# Nanobody mutations against a periplasmic heavy metal sensor from Acidobacteriaceae

Target sequence: MTGNSTASGSSSGSGVQFGPPRRWWDDKSAMKTVGISSEQKKNMDAIFDANKPAILSSYQSFLKEQSKLSAISKNSQADKASLFAQIDAVNQARASLQKTVAQMYLEIRQVMSSQQIEKLEKLQ

Starting nanobody (the binder; both chains numbered sequentially): DVQLVESGGGSVQAGGSLRLSCAASGRTFSINAMAWFRQAPGKEREFVVAIMWLGDTTSYADSVKGRFTISVDNAKDTVYLQMNSLKPEDTAVYYCAALRFDLRTLDPKIYWGLGTQVTVSS

The predicted pose of the binder on its target:
């Protein structure tokens, strides 16, 4: 069973969405509600650009490790040690991906005032 | 669930071109990235290309750089892989993958398609 949070609550209302969610600070409605200045948006864009390589690299690693685990599950000759090692590798790659994304969002919040953060949290 | 259906595979002679499609359906909202992998007989599945954030960022394996181009059609929830100057070593089953990422829990989910065969004869 796929454990998912549907993305329905994050839609900005175009009705057609394919690809990753927008950076929330690119949404003009969210920018106005939170009070994001042009300078803050410029800084957030720079943070996004700086973090992209690490996020992409961790994403590729996660896909690679997951693909290896899938291959082991098809091998009737796989031993316990190999299976457990690959499960560990997948979870390490998952954590790395989570950390690279969290790093970016933490940095994004650091360019915001406490009042803006409160407004952002109410939009959630 | 997200379902991915690849199409556009087939046989071509070396130097030819093919265009693969990966149509996403189901809960396609919040797909953060799409990727193509390929697997030749007897080899491990290998990375070909990824596209992230509505085409903002792409990354290609060195072996396909300059010959393959990934693109996205948001209206059709479809990713394309244009493969030019094909070589016999490009022969493989090509798999589409999608990553959905829950930004509140930071929990990534990967979905794979069933694959489409590409055969390049000399």
């Amino acid at each position: 069973m796929t454990g998912n949070s549907t993305a329905s609550g994050s839609s900005s209302g175009s009705g057609v969405q394919f690809g990753p969610p927008r950076r929330w600070w690119d949404d003009k409605s969210a920018m106005k509600t939170v009070g994001i200045s042009s300078e803050q948006k410029k800084n957030m864009d720079a943070i996004f650009d700086a973090n992209k390589p690490a996020i992409l690299s961790s994403y590729q690693s996660f896909l690679k490790e997951q693909s290896k685990l899938s291959a082991i599950s098809k091998n009737s000759q796989a031993d316990k040690a190999s299976l457990f090692a690959q499960i560990d590798a997948v979870n390490q790659a998952r954590a790395s991906l989570q950390k690279t994304v969290a790093q970016m969002y933490l940095e994004i919040r650091q360019v915001m005032s406490s009042q803006q953060i409160e407004k952002l949290e109410k939009l959630q | 669930d997200v379902q991915l259906v690849e199409s556009g595979g087939g046989s071509v002679q070396a130097g030819g071109s093919l265009r693969l499609s990966c149509a996403a359906s189901g809960r396609t909202f919040s797909i953060n990235a799409m990727a193509w992998f390929r697997q030749a007989p007897g080899k491990e599945r290998e990375f070909v290309v990824a596209i992230m954030w509505l085409g903002d960022t792409t990354s290609y394996a060195d072996s396909v750089k300059g010959r393959f181009t990934i693109s996205v059609d948001n209206a059709k929830d479809t990713v394309y892989l244009q493969m030019n100057s094909l070589k016999p070593e490009d022969t493989a089953v090509y798999y589409c993958a999608a990553l959905r990422f829950d930004l509140r829990t930071l929990d990534p989910k990967i979905y794979w398609g069933l694959g489409t065969q590409v055969t390049v004869s000399s």

Every structure and outcome described here was computed, and none was measured.

## Step 1: alanine in place of Leu99

This mutation in the binder's CDR3 was predicted to be neutral, and the starting design remained the parent. Leucine had packed against target Tyr59 and Phe62, whereas alanine, in a shifted pose, reached only Tyr59. Binder Trp112 also left target Ser67. The longer side chain was apparently dispensable.

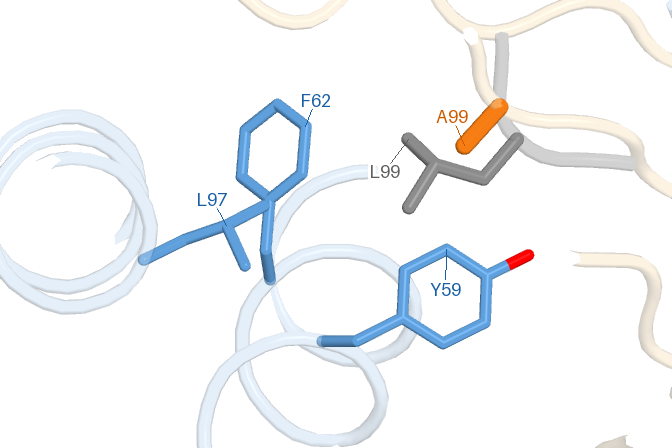
Alanine in place of binder Leu99 near target Tyr59, Phe62 and Leu97, with the old side chain gray, the new one orange and target residues blue. Here and below, any dashes link polar atoms that lie close in one sampled model; the description keeps to bonds found in a majority of the models.

## Step 2: aspartate in place of Phe29

Predicted affinity rose with this CDR1 mutation, and the variant became the parent. Phenylalanine had rested against target Gln17, while aspartate formed a backbone hydrogen bond with target Arg22. The pose shifted, bringing binder Leu106 onto target Phe18 and pairing the backbones of binder Arg104 and target Val16. An acid plausibly suits this arginine-bearing loop, although the benefit may have come from the repositioning as a whole.

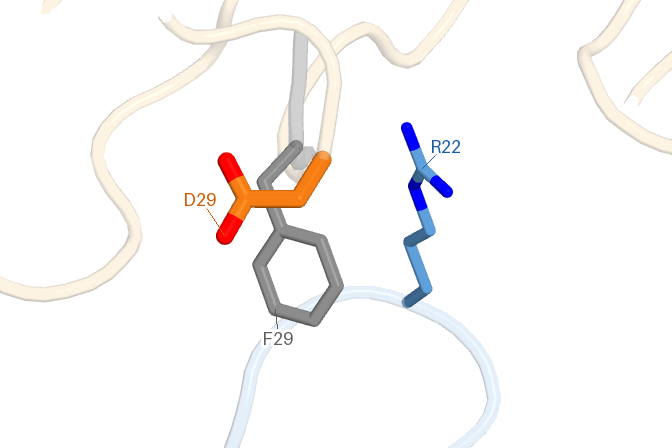
Aspartate in place of binder Phe29 beside target Arg22, with the old binder laid onto the new pose.

## Step 3: tyrosine in place of Leu99

An aromatic residue at this CDR3 position was predicted to diminish binding sharply and was not kept. In the parent, leucine lay against target Tyr59 and Leu97. With tyrosine, the binder could not be placed reliably, which suggests that the space had no room for a large, rigid ring.

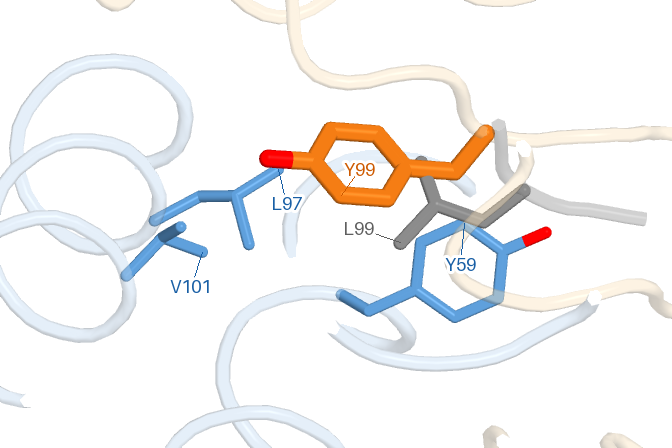
Tyrosine in place of binder Leu99, with target Tyr59, Leu97 and Val101.

## Step 4: histidine in place of Arg27

The score was essentially unchanged by this CDR1 mutation, so the parent stood. Neither side chain touched the target consistently. Elsewhere, binder Asp107 gained a salt bridge with target Arg94 and binder Leu103 left target Pro21 and Tyr105, with no evident net effect.

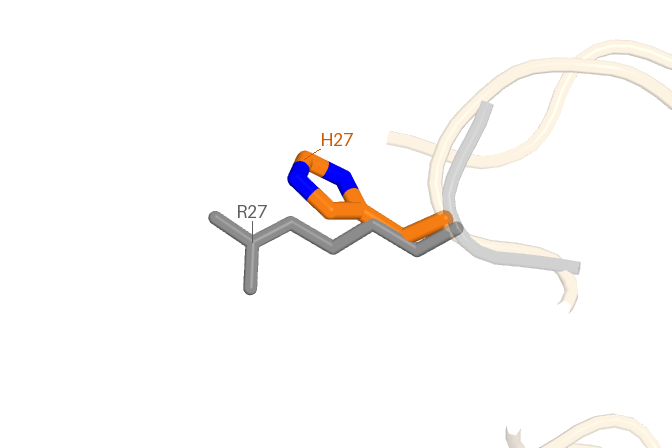
Histidine in place of binder Arg27, with the old binder laid onto the new pose and no target residue close enough to draw.

## Step 5: leucine in place of Arg27 and serine in place of Ile51

Together these mutations were predicted to be neutral, and neither was retained. CDR1 position 27 again made no lasting contact. In CDR2, isoleucine had only grazed target Leu56, and serine found no consistent partner. Both positions seemed peripheral, which would explain their tolerance of such different chemistry.

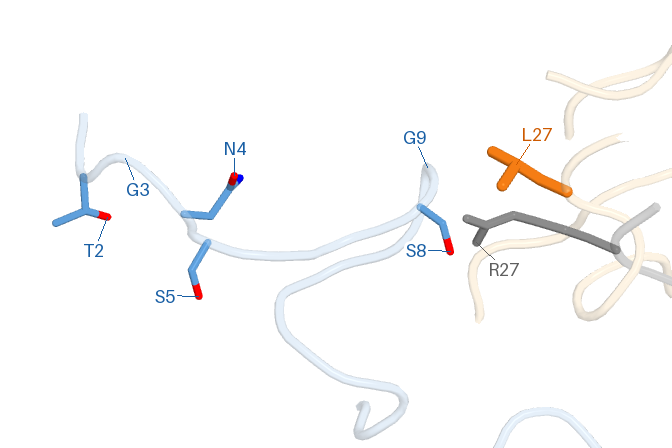
Leucine in place of binder Arg27, with target Thr2, Gly3, Asn4, Ser5, Ser8 and Gly9.

## Step 6: aspartate in place of Thr57, glutamine in place of Leu99 and isoleucine in place of Pro108

Predicted affinity fell, and the parent was kept. In CDR2, aspartate still lay against target Lys52 but lacked threonine's hydrogen bond to it. In CDR3, glutamine held target Tyr59 but not Leu97, and isoleucine exchanged target Arg94 for Gln98. The pose shifted, and binder Phe101 also left target Leu97. Poorer coverage of that leucine may have mattered, but no single mutation could be blamed.

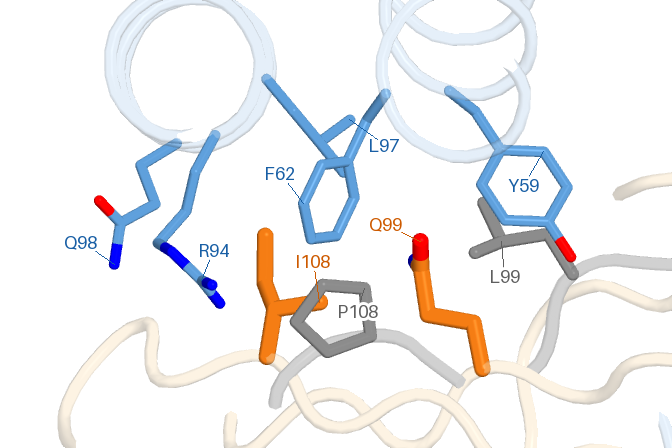
Isoleucine in place of binder Pro108 and glutamine in place of Leu99, with target Tyr59, Phe62, Arg94, Leu97 and Gln98.

## Step 7: threonine in place of Leu54, alanine in place of Leu99 and proline in place of Leu103

This combination was predicted to boost binding greatly and became the parent. In CDR2, threonine packed against target Phe48, where leucine had made no regular contact. In CDR3, alanine kept only target Tyr59, and proline lay against target Phe18 and Pro21 instead of Pro21 and Tyr105. Binder Asn32 gained a hydrogen bond to target Tyr59.

Proline may have stiffened CDR3 in a shape suited to the target's hydrophobic loop residues. Alanine alone had been neutral in the starting design, but this step did not separate the three contributions.

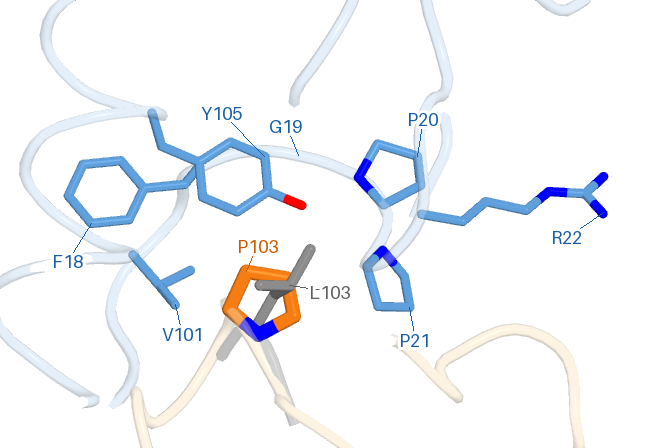
Proline in place of binder Leu103, with target Phe18, Gly19, Pro20, Pro21, Arg22, Val101 and Tyr105.

## Step 8: proline in place of Ser30 and phenylalanine in place of Arg104

Predicted affinity held level, leaving the parent in place. CDR1 position 30 switched from target Pro21 to Arg23. In CDR3, phenylalanine packed against target Gln17, which arginine had merely brushed. These new contacts may have been offset by binder Asn32 losing its hold on target Tyr59.

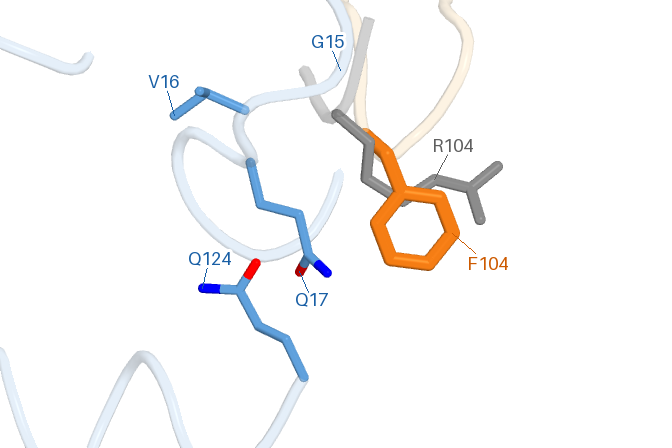
Phenylalanine in place of binder Arg104, with target Gly15, Val16, Gln17 and Gln124.

## Step 9: aspartate in place of Ala33

This CDR1 mutation was predicted to be strongly deleterious and was discarded. Alanine had sat against target Tyr59, whereas the variant adopted a different pose, with aspartate beside target Gly19. The cost of burying a carboxylate against the aromatic ring probably disfavored the original arrangement.

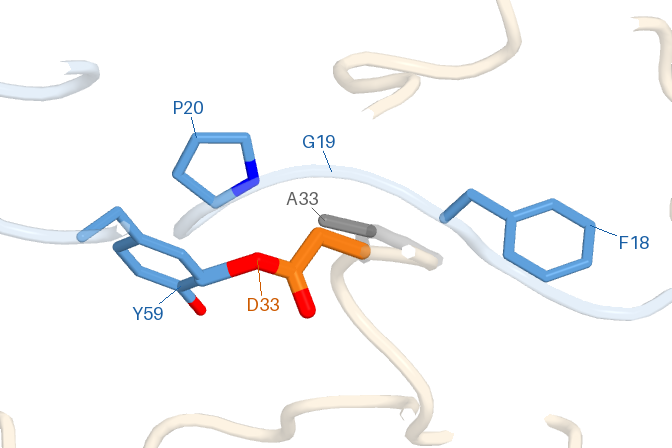
Aspartate in place of binder Ala33, with target Phe18, Gly19, Pro20 and Tyr59 and the old binder laid onto the new pose.

## Step 10: isoleucine in place of Thr58, leucine in place of Ala99 and glutamate in place of Arg104

The variant was inferior by the score and was set aside. CDR2 position 58 stayed at the fringe of target Leu56, and in CDR3 glutamate, like arginine, only skimmed the target loop around Val16. Leucine regained target Leu97, while binder Asn32 lost target Tyr59. That loss had also accompanied the neutral result of step 8, so the contacts did not clearly explain the decline.

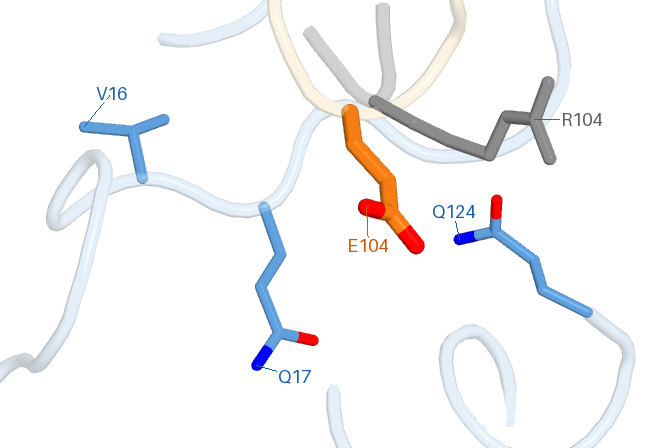
Glutamate in place of binder Arg104, with target Val16, Gln17 and Gln124.

## Step 11: serine in place of Asp107

Removing this CDR3 charge was predicted to be neutral, and the parent was unchanged. Both residues made only glancing contact with target Gln98, whose backbone hydrogen bond with the binder passed from Leu106 to Thr105. The acid evidently contributed little in this parent.

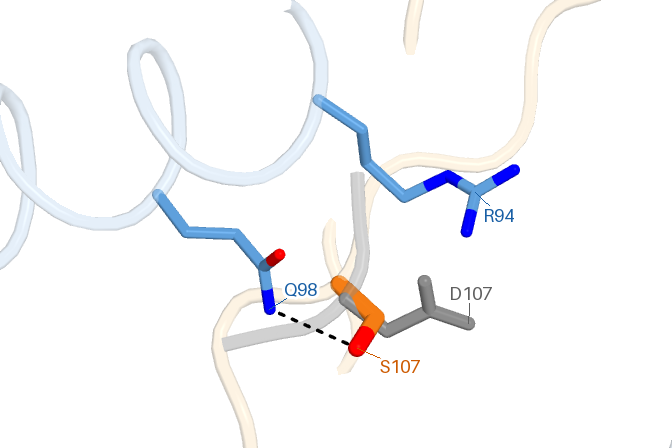
Serine in place of binder Asp107, with target Arg94 and Gln98.

## Step 12: serine in place of Thr58, glutamine in place of Arg104 and isoleucine in place of Asp107

These mutations were predicted to diminish binding and were dropped. Serine in CDR2 and isoleucine in CDR3 remained marginal to target Leu56 and Gln98, respectively, while glutamine packed against target Gln17. Binder Asn32 again lost target Tyr59. Leaving a hydrophobic isoleucine largely without a partner may have been costly, but the contacts gave no clear cause.

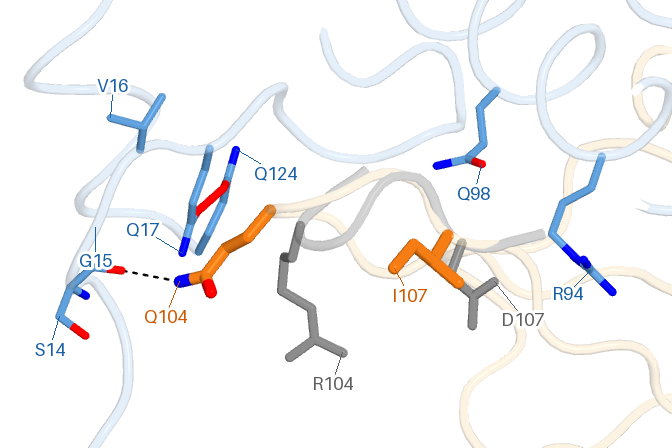
Glutamine in place of binder Arg104 and isoleucine in place of Asp107, with target residues including Val16, Gln17, Arg94 and Gln98.

## Step 13: valine in place of Met34 and valine in place of Ile110

The pair was predicted to be beneficial and was carried forward as the parent. In CDR1, Val34 lightly touched target Tyr59, where methionine had no consistent contact. In CDR3, Val110 preserved isoleucine's packing against target Phe62, Leu63 and Gln66. Binder Ala97 now reached target Leu63, Ala99 made a backbone hydrogen bond with target Tyr59, and Phe101 met target Pro21. The smaller side chains may jointly have let CDR3 settle closer.

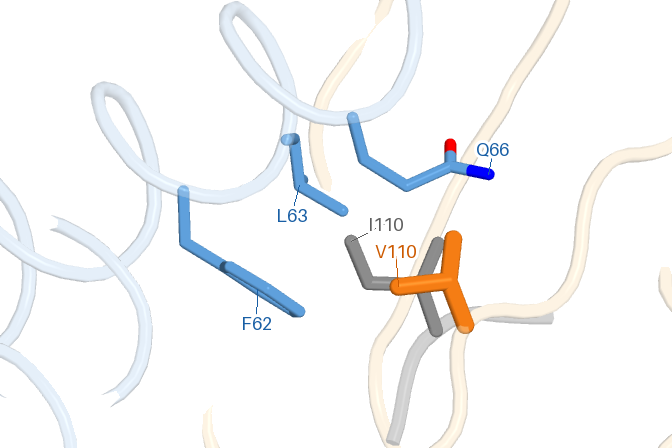
Valine in place of binder Ile110, with target Phe62, Leu63 and Gln66.

## Step 14: aspartate in place of Asn32, serine in place of Thr57 and asparagine in place of Phe101

Predicted affinity fell, so none of these was adopted. Aspartate in CDR1 gained a hydrogen bond to target Tyr59, but serine in CDR2 lost target Leu56. In CDR3, phenylalanine had spanned target Pro21, Tyr59, Leu97 and Val101, of which asparagine retained only Tyr59. Removing the ring from this hydrophobic cluster was a likely cause, though it was not tested alone.

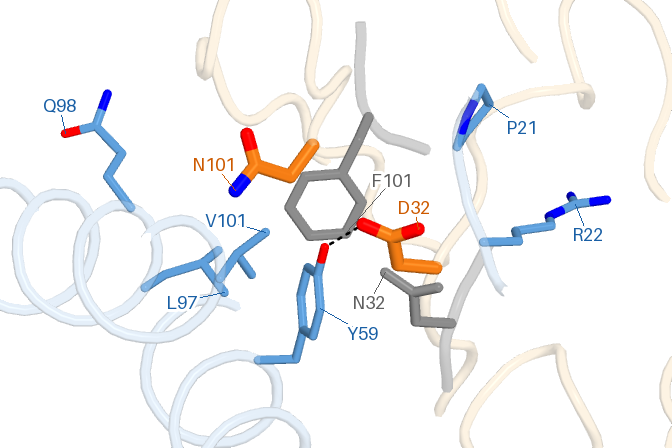
Asparagine in place of binder Phe101 and aspartate in place of Asn32, with target residues including Pro21, Tyr59, Leu97 and Val101.

## Step 15: alanine in place of Val34, serine in place of Thr57 and isoleucine in place of Leu106

By the score, this variant was far inferior, and the parent stayed. Alanine in CDR1 remained at the edge of target Tyr59, and serine in CDR2 again gave up target Leu56. In CDR3, isoleucine kept target Phe18 and Ala102 but traded Val16 for Gln98. Binder Phe101 also came away from target Pro21 and Tyr59. These conservative mutations may together have loosened the hydrophobic packing at several points.

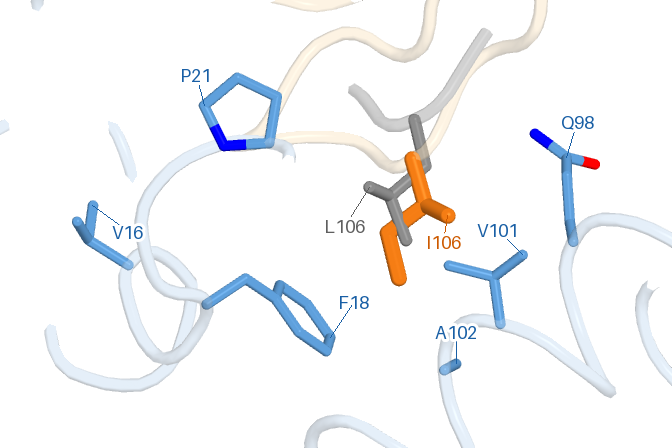
Isoleucine in place of binder Leu106, with target Val16, Phe18, Pro21, Gln98, Val101 and Ala102.

## Step 16: leucine in place of Ala99, threonine in place of Phe101 and histidine in place of Thr105

This set of CDR3 mutations was predicted to be deleterious and was not retained. Leucine added target Leu97, but threonine kept only target Val101 from phenylalanine's broad footprint, and histidine lost the faint contacts of binder Thr105. Binder Trp112 also left target Gln66 and Ser67. As in step 14, the result was consistent with a need for a large nonpolar side chain at position 101.

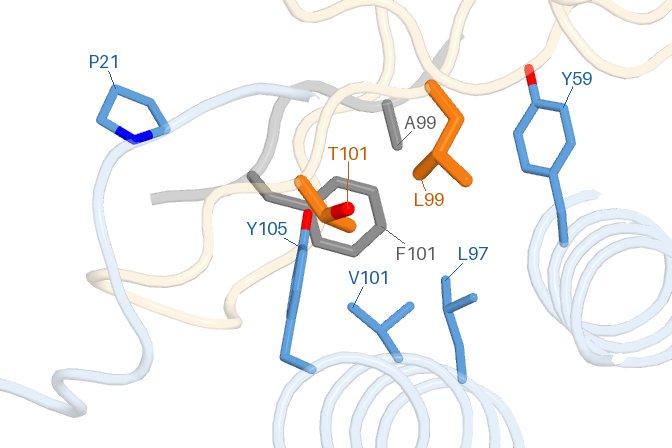
Threonine in place of binder Phe101 and leucine in place of Ala99, with target Pro21, Tyr59, Leu97, Val101 and Tyr105.

## Step 17: leucine in place of Pro103

Restoring the original CDR3 residue made predicted affinity fall, so proline stayed. Both residues packed against target Pro21, although with leucine binder Asp107 exchanged its salt bridge to target Arg94 for a hydrogen bond to Gln98. This single reversion showed that proline was favored in this parent, probably for its control of loop shape more than for its direct contact.

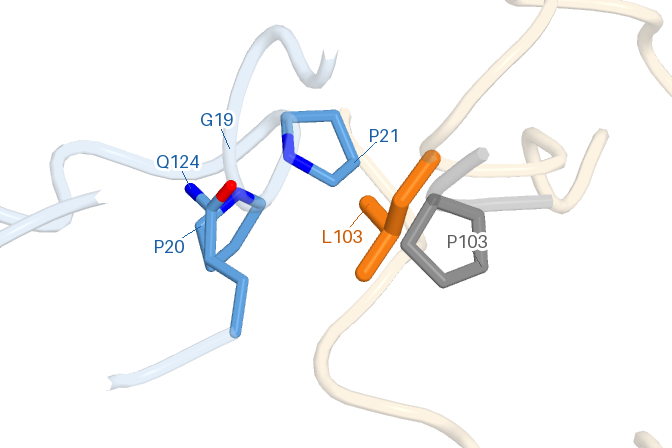
Leucine in place of binder Pro103, with target Gly19, Pro20, Pro21 and Gln124.

## Step 18: methionine in place of Ala33, phenylalanine in place of Ala98 and phenylalanine in place of Pro108

These larger residues were predicted to diminish binding and were not kept. Methionine in CDR1 extended beyond target Tyr59 to Ile55 and Leu97. In CDR3, Phe98 made little contact, and Phe108 covered the same target residues as proline: Phe62, Arg94, Leu97 and Gln98. However, binder Ala50, Ser59 and Phe101 lost target Leu56, Gln60 and Pro21, respectively. The added bulk may have displaced neighbors that already fitted well.

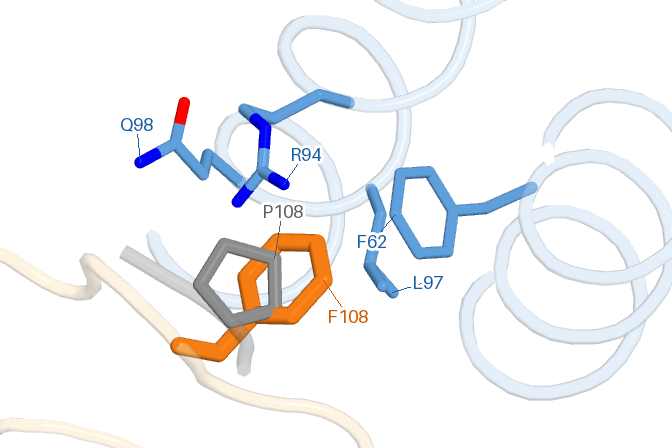
Phenylalanine in place of binder Pro108, with target Phe62, Arg94, Leu97 and Gln98.

## The resulting design

The best design came from step 13. It was far superior to the start by the score and had a confidently modelled interface. It carried aspartate in place of Phe29, valine in place of Met34, threonine in place of Leu54, alanine in place of Leu99, proline in place of Leu103 and valine in place of Ile110.

Final sequence: DVQLVESGGGSVQAGGSLRLSCAASGRTDSINAVAWFRQAPGKEREFVVAIMWTGDTTSYADSVKGRFTISVDNAKDTVYLQMNSLKPEDTAVYYCAAARFDPRTLDPKVYWGLGTQVTVSS

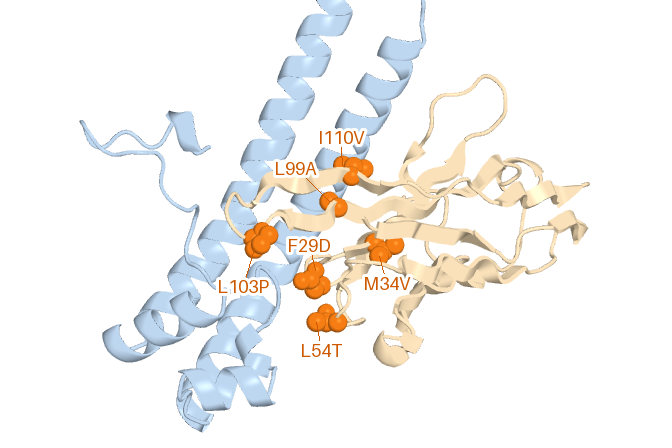
The whole final complex, with the target pale blue, the binder pale orange and side chains that differ from the start as orange spheres.

## What the predictions favor for this target

The predictions favored nonpolar coverage of the target's helices and adjoining loop, centered on target Tyr59. Small binder residues suited that tyrosine, with Ala33 and Ala99 supplying both packing and backbone hydrogen bonds. Beside them, the aromatic binder Phe101 bridged target Pro21, Tyr59, Leu97 and Val101. Binder Pro103 and Leu106 met the target loop, while the compact Pro108 and Val110 covered target Phe62.

In the binder's CDR2, Met52, Thr54 and Thr57 covered the patch around target Phe48 and Leu56, and Asp56 paired with target Lys52. Framework Phe37, Phe47 and Trp112 extended the interface along target Gln60 to Ser67. Near target Arg22, aspartate was preferred to phenylalanine at binder position 29, whereas position 27 tolerated varied chemistry.

The clearest things to avoid in the binder were an acid at position 33, a bulky aromatic at 99 and reversion of Pro103 to leucine. Replacing Thr57, Phe101 or Pro108 also accompanied lower predicted affinity each time, although only in combination with other mutations.